# Mutating an antibody Fv against a helix-turn-helix-domain protein

The target was a helix-turn-helix-domain containing protein from Sordariomyceta.

Target sequence: MSSITVYDAVIPLFINGLKTFDHILSKAEEYAKANNIDANTYPEARLVEDQLPLTFQVQNATKTVKTNVGRLTGVELEPFENKEKTIEDLHKRIEEALDLLSKVDAATVNAKADDQVDLPIFGGKTLKVSAKEAALSHGVPNFFFHLNAGYAILRSKGVPVGKADYLGSFLNH

Starting heavy (HC) and light (LC) chains, each numbered sequentially: VH: QVQLVQSGAEVKKPGASVKVSCKAFGYTFTDHDLHWVRQAPGQGLEWVGWIDISDGDTKYAQKFQGRVTMTRDTSISTAYMELSRLRSDDTAVYYCAREKDIQGEPFLDVWGQGTMVTVSS VL: DIQMTQSPSSVSASVGDRVTIACRASQDTGGYVNWYQQRPGKAPQLLIYADRFLKSGVPSRFSGSGSGTDFTLTINSLQPEDFATYYCQQDHKGILTFGGGTKLEIK

This is the structural model for those sequences.
């Protein structure tokens, strides 16, 4: 049995999490069609007035992926444009992030795992940490924060998603 | 209901110090950080610094480092900015502004009315 | 440090017009931009946060967009109360930077 590498601990979680996000968006479209709902009301849906809508959750989940791929590979990547308005736009953004992840080389990630990077944190402070620490202590938790927020928004709108929909991508390697 | 109320206008001579107050109303003072921003007559907005209301930590713009001190008194929900060794180009309206953060995205959602500080011979 | 450049510095327009104000960051921080409105003699007020989200109570004729280093504020169908100065702002590593302002005047 081989040991778990930094690549193994991070990149598959991002891939499978994005597949989950894409799947629950598709479930939202199915639900909307079956119930005569305009699915394009979901991108602006929020849990509460002072939390950001579904579009922001997808945008930050994918931004978190791209930021951490850049750290782990040493490549400066172009930021996403935040232009999404429709569910189709959200699918396309997720597909772009999945395409990026499919091209990440495991040997490169594992060789650069100890490289020092800047990690901005709350209060205007910046930590100097390894790329693996940035990914494991911030990137992965932050990604799932936004995935879970997106899930909760859709569930609050009646979309019939549960743990089977959430965990399916992670269990079907 | 949420409001920041600042002390009145000040006239100072070069070399003096000024201390501007900013009293918070309608929210839990320690839940939000504060920024100080100034605006010289006819000019744009310039950041002076920030204070973490809960622990008193501060960060100042480089040009004010060594001349500005930001403090707070949580018992009376009041923040202070003191600027020393005043010169004529410190003449400006000084604003306090509350930071709000939504899911990691900070912005200044409530501003005080401003305090005019005039530095002249 | 980041510099924010606004253009134009002033613009003359009529009620009902559409106006676009640009803001450019000196480098791409991956960060978002906030927009503030300042009416003559008044303190600034938050208008838009995180590039494009309207503060509660801000009319839908205001919109924001942008990415990388290029950000815009658009006002559709100007109203008399919209004649003010507009500032963009970015937070980078806890340091706030404001654009130079765009004064919107009645033609």

All structures and binding outcomes came from computation rather than measurement.

## 1. HC K100→N

HC K100→N made the starting design far less likely to bind, by the model. This CDR-H3 lysine had only grazed target D50, and the variant could not be placed reliably. Removing a positive charge near that carboxylate may have been the cost.

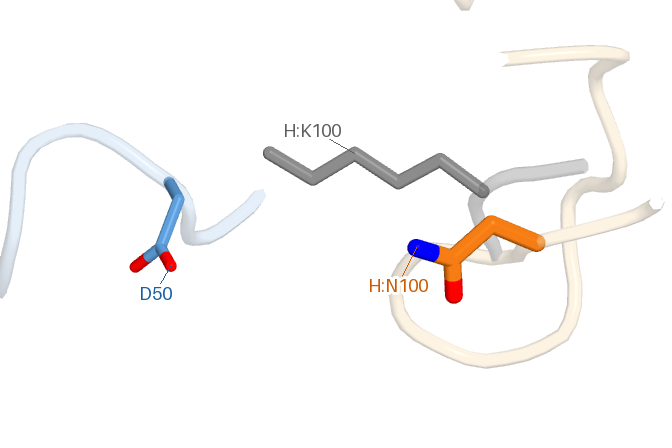
HC K100→N beside target D50, with the old side chain gray, the new one orange and the target blue. In every panel, a dashed line is a polar contact in that particular model; the text counts only contacts that most of the models share.

## 2. HC Q103→L

With HC Q103→L, predicted binding became far less likely. The CDR-H3 glutamine had hydrogen-bonded to target Q57 and the L52 backbone while resting against F145. No dependable pose emerged, perhaps because leucine cannot form those bonds.

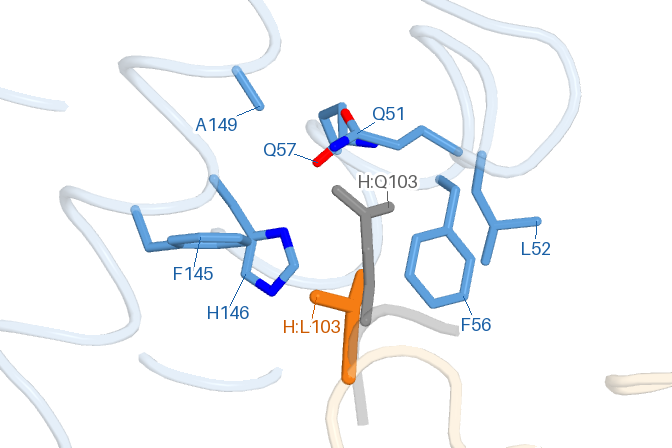
HC Q103→L, overlaid on the template's pose, near target L52, Q57 and F145.

## 3. LC R52→L

The model rated LC R52→L far less likely to bind. In CDR-L2, arginine had hydrogen-bonded to target Q59. The variant's placement was uncertain, but a shorter, nonpolar side chain probably suited this polar neighbor poorly.

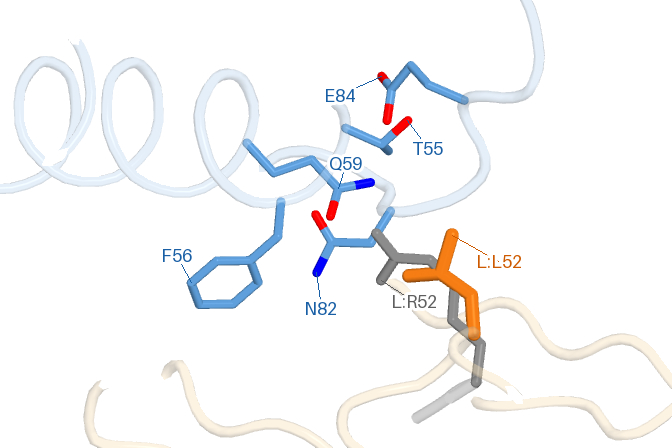
LC R52→L near target T55, F56 and Q59.

## 4. HC D57→Y and HC Q103→N

Together, HC D57→Y and Q103→N left binding far less likely in the model. Tyrosine removed the CDR-H2 charge that had paired with target K125, while asparagine may have been too short for glutamine's bonds to target L52 and Q57. There was no trustworthy pose, and the two effects could not be separated.

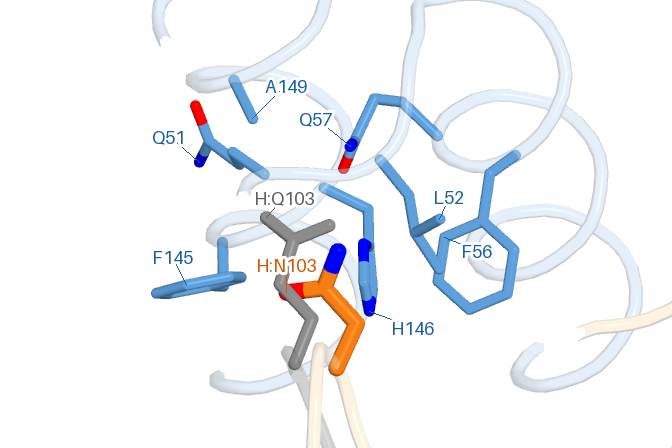
HC Q103→N near target L52, Q57 and F145.

## 5. LC R52→K

LC R52→K lowered the predicted likelihood of binding. Lysine kept the charge but lacked the guanidinium group of the arginine that had bonded to target Q59, and its complex was poorly defined. The milder loss than with leucine suggested that charge replaced part of arginine's contribution.

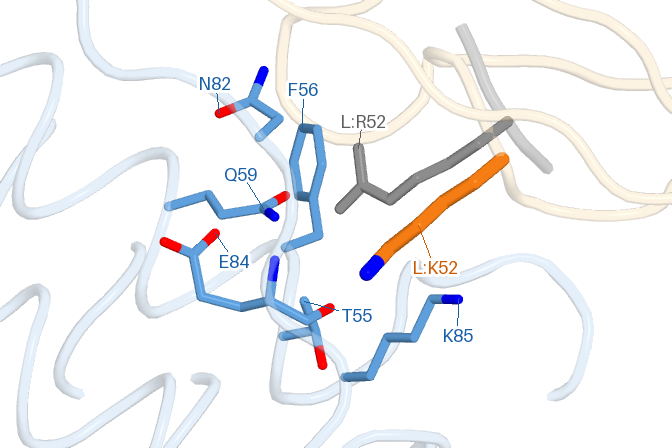
LC R52→K near target F56, Q59 and E84.

## 6. HC D57→G

The HC D57→G variant was less likely to bind, by the model. Aspartate had formed a salt bridge with target K125, whereas glycine gave no reliable pose. Having no side chain to meet that lysine, or a looser CDR-H2, could have been responsible.

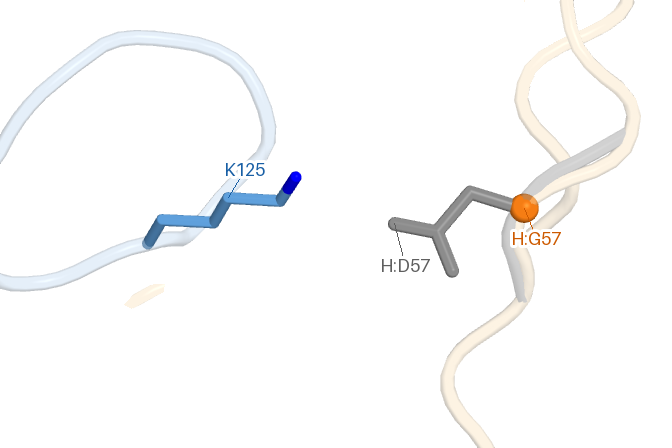
HC D57→G, overlaid on the template's pose, beside target K125.

## 7. HC K100→R and LC F53→I

Combining HC K100→R with LC F53→I made modelled binding far more likely, and this variant became the template. Arginine formed a salt bridge with target D50, which lysine had scarcely reached. Isoleucine kept phenylalanine's contact with target P53 but not with L52.

Elsewhere, HC Q103 settled against target Q51, HC E105 met target L52, and the LC G30 backbone bonded to target N82. The salt bridge was a plausible contributor, although neither mutation was tested alone.

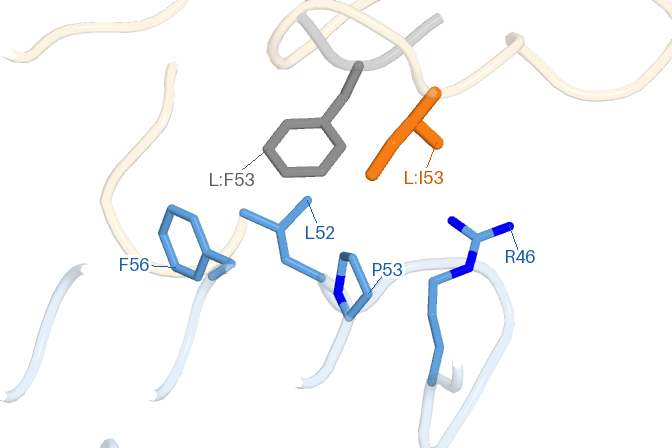
LC F53→I near target R46, L52, P53 and F56.

## 8. HC Q103→Y and LC G30→A

HC Q103→Y with LC G30→A was predicted to be far less likely to bind. Glutamine had fitted among target Q51, L52, Q57 and F145, and the glycine backbone had bonded to target N82. The variant lacked a credible pose; tyrosine may have crowded its site, or alanine may have strained CDR-L1.

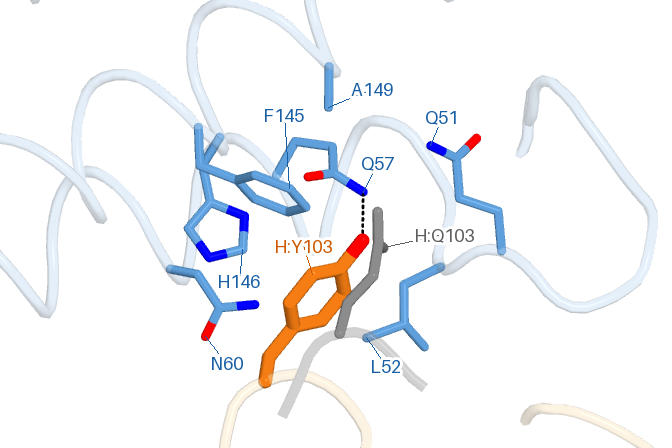
HC Q103→Y near target Q51, L52, Q57 and F145.

## 9. HC R100→Y and LC I53→V

The computed likelihood of binding fell sharply with HC R100→Y and LC I53→V. Tyrosine lay against target D50 and hydrogen-bonded to it in place of the salt bridge, while valine still touched target P53. HC I102 also lost its packing against target D50, Q51 and L52. New contacts elsewhere, including a salt bridge from HC E105 to target K63, apparently did not compensate.

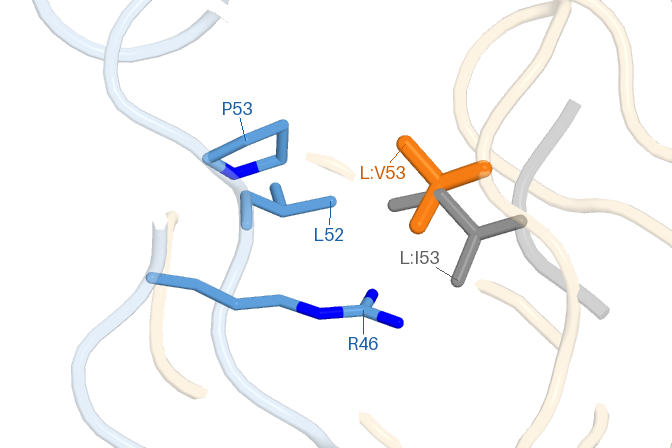
LC I53→V near target R46, L52 and P53.

## 10. LC D28→W

LC D28→W was more likely to bind, by the model, and was carried forward. The CDR-L1 aspartate had sat close to the negative charge of target E81, whereas tryptophan lay against both E78 and E81. Relief of repulsion and added packing may both have helped.

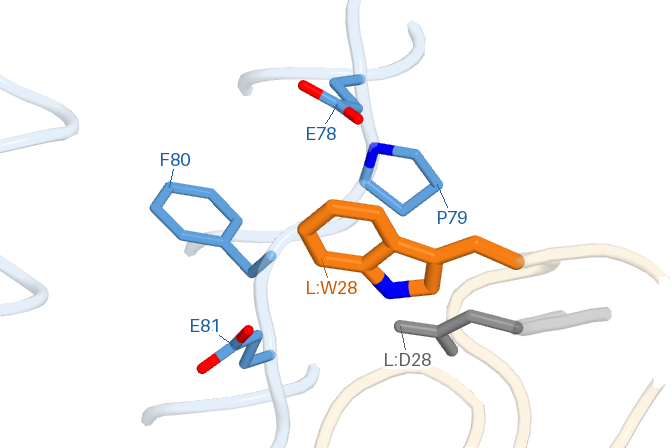
LC D28→W beside target E78, P79, F80 and E81.

## 11. HC D57→S

HC D57→S left predicted binding about as likely as before, and the template was retained. In this template, aspartate rested against target K125; serine hydrogen-bonded to it instead. A small polar side chain therefore seemed sufficient, even without a charge.

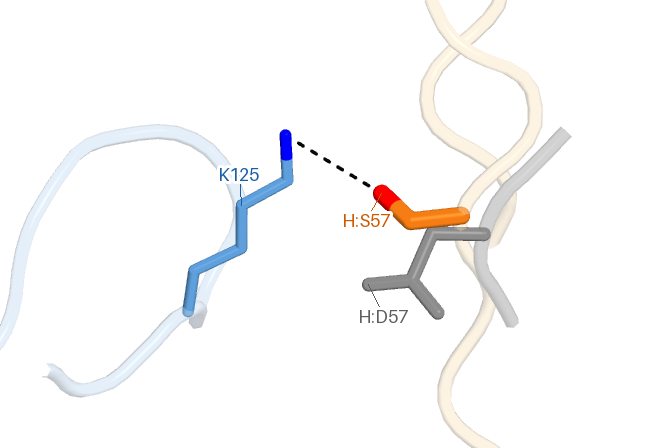
HC D57→S beside target K125.

## 12. HC D33→N

The model judged HC D33→N more likely to bind, so it joined the template. The CDR-H1 aspartate had only brushed target G123, but asparagine hydrogen-bonded to its backbone, and HC W50 shifted from target G123 to G124. Unlike a carboxylate, an amide can donate a hydrogen bond, which probably suited this glycine-rich stretch.

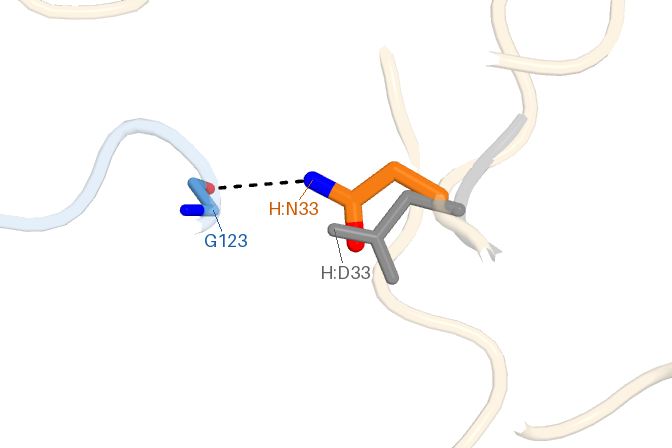
HC D33→N beside target G123.

## 13. HC H32→Y

After HC H32→Y, modelled binding was less likely. Neither residue made a consistent contact with the target, yet neighboring HC N33 lost its bond to target G123, and HC W50 returned to that glycine. The effect was presumably indirect, through the shape of CDR-H1.

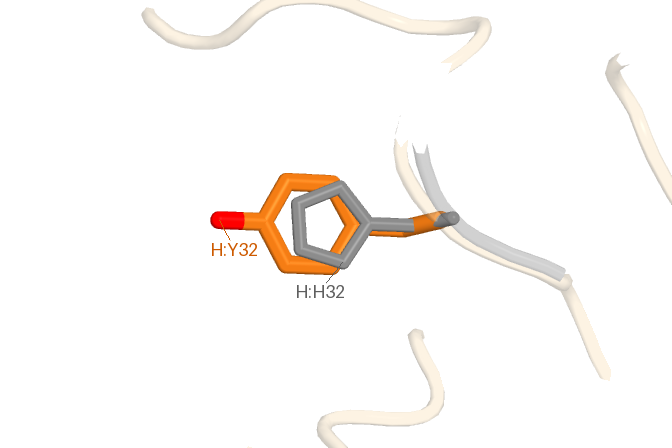
HC H32→Y, with no target residue close enough to draw.

## 14. LC W28→D and LC R52→W

Pairing LC W28→D with R52→W reduced the computed likelihood of binding. LC W28 had covered target E78, P79 and E81; aspartate kept only the P79 packing and restored the like charge near E81. LC R52 by then merely skimmed target T55, and its replacement leaned on target E44 and P53. Reversing trial 10 could have explained the loss, leaving the effect of R52→W unresolved.

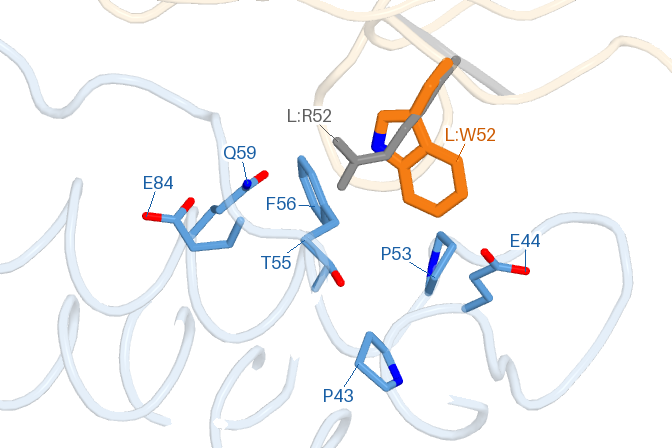
LC R52→W near target E44, P53 and T55.

## 15. LC G94→S

By the model, LC G94→S was less likely to bind. The CDR-L3 glycine had hardly met target G124, whereas serine pressed against it and bonded to its backbone. However, HC N33 lost its bond to target G123, and HC W50 and D52 lost packing against target K125. The local gain seemed to unsettle the neighboring HC contacts.

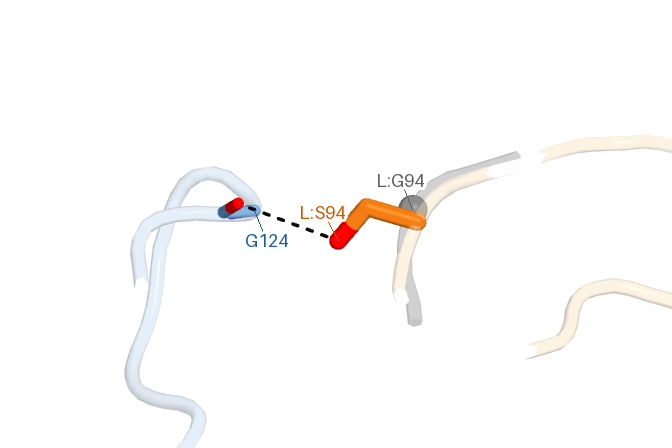
LC G94→S beside target G124.

## 16. HC D52→W and LC A50→W

HC D52→W plus LC A50→W made predicted binding far less likely. The HC tryptophan exchanged a salt bridge with target K125 for packing against F122, G123 and K125. The LC tryptophan reached target L52 and F56, where alanine had made no lasting contact.

Although HC D57 and E105 gained salt bridges, HC N33 lost its bond to target G123 and HC I102 left target Q51 and L52. Either bulky ring may have displaced better-fitting contacts.

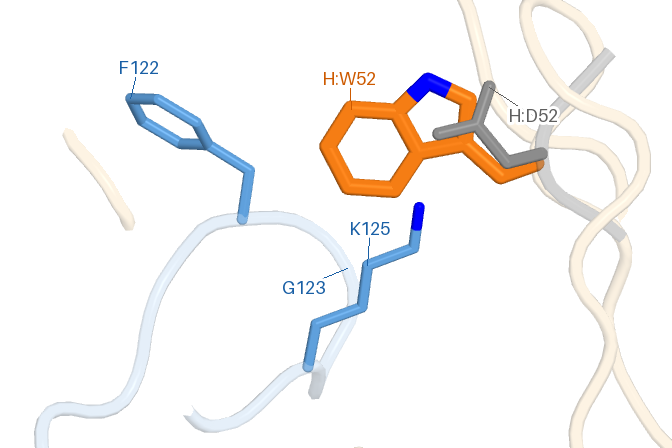
HC D52→W beside target F122, G123 and K125.

## Final design and target preferences

The best design came from trial 12 and carried HC D33→N and K100→R with LC D28→W and F53→I. It had a confidently predicted interface and was far more likely to bind than the start, by the model.

Final sequences: VH: QVQLVQSGAEVKKPGASVKVSCKAFGYTFTDHNLHWVRQAPGQGLEWVGWIDISDGDTKYAQKFQGRVTMTRDTSISTAYMELSRLRSDDTAVYYCARERDIQGEPFLDVWGQGTMVTVSS VL: DIQMTQSPSSVSASVGDRVTIACRASQWTGGYVNWYQQRPGKAPQLLIYADRILKSGVPSRFSGSGSGTDFTLTINSLQPEDFATYYCQQDHKGILTFGGGTKLEIK

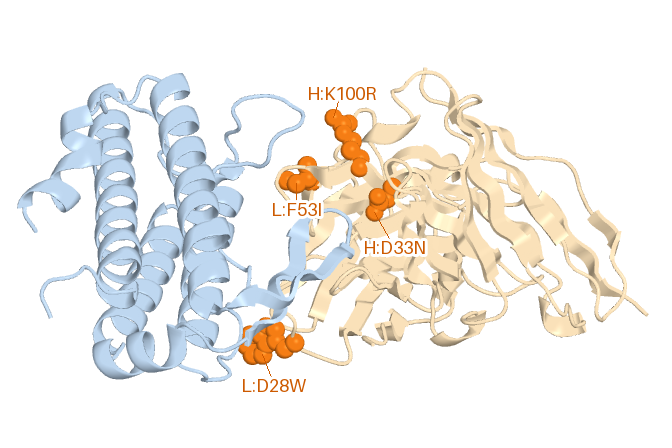
The final complex, with the target pale blue, the binder pale orange and side chains that differ from the start as orange spheres.

In CDR-H3, the predictions favored arginine at HC 100 opposite target D50, hydrophobic packing from HC I102, and glutamine at HC 103 bonding to target Q51, Q57 and the L52 backbone. Around target G123 to K125, they favored an amide at HC 33, alongside aromatic HC W50 and acidic HC D52 and D55, while HC 57 accepted aspartate or serine. On the LC, they favored tryptophan at 28 against target E78, P79 and E81, and isoleucine at 53 against target P53, though that isoleucine was introduced only together with HC R100. Arginine remained the preferred residue at LC 52, for reasons its slight final contact did not explain.

The predictions argued against placing an acid near target E81, removing the positive charge near target D50, replacing HC Q103 or putting glycine at HC 57. Added bulk at HC 32 or LC 94 was also disfavored, and new contacts brought no predicted benefit when the HC N33 bond or HC I102 packing was lost along the way.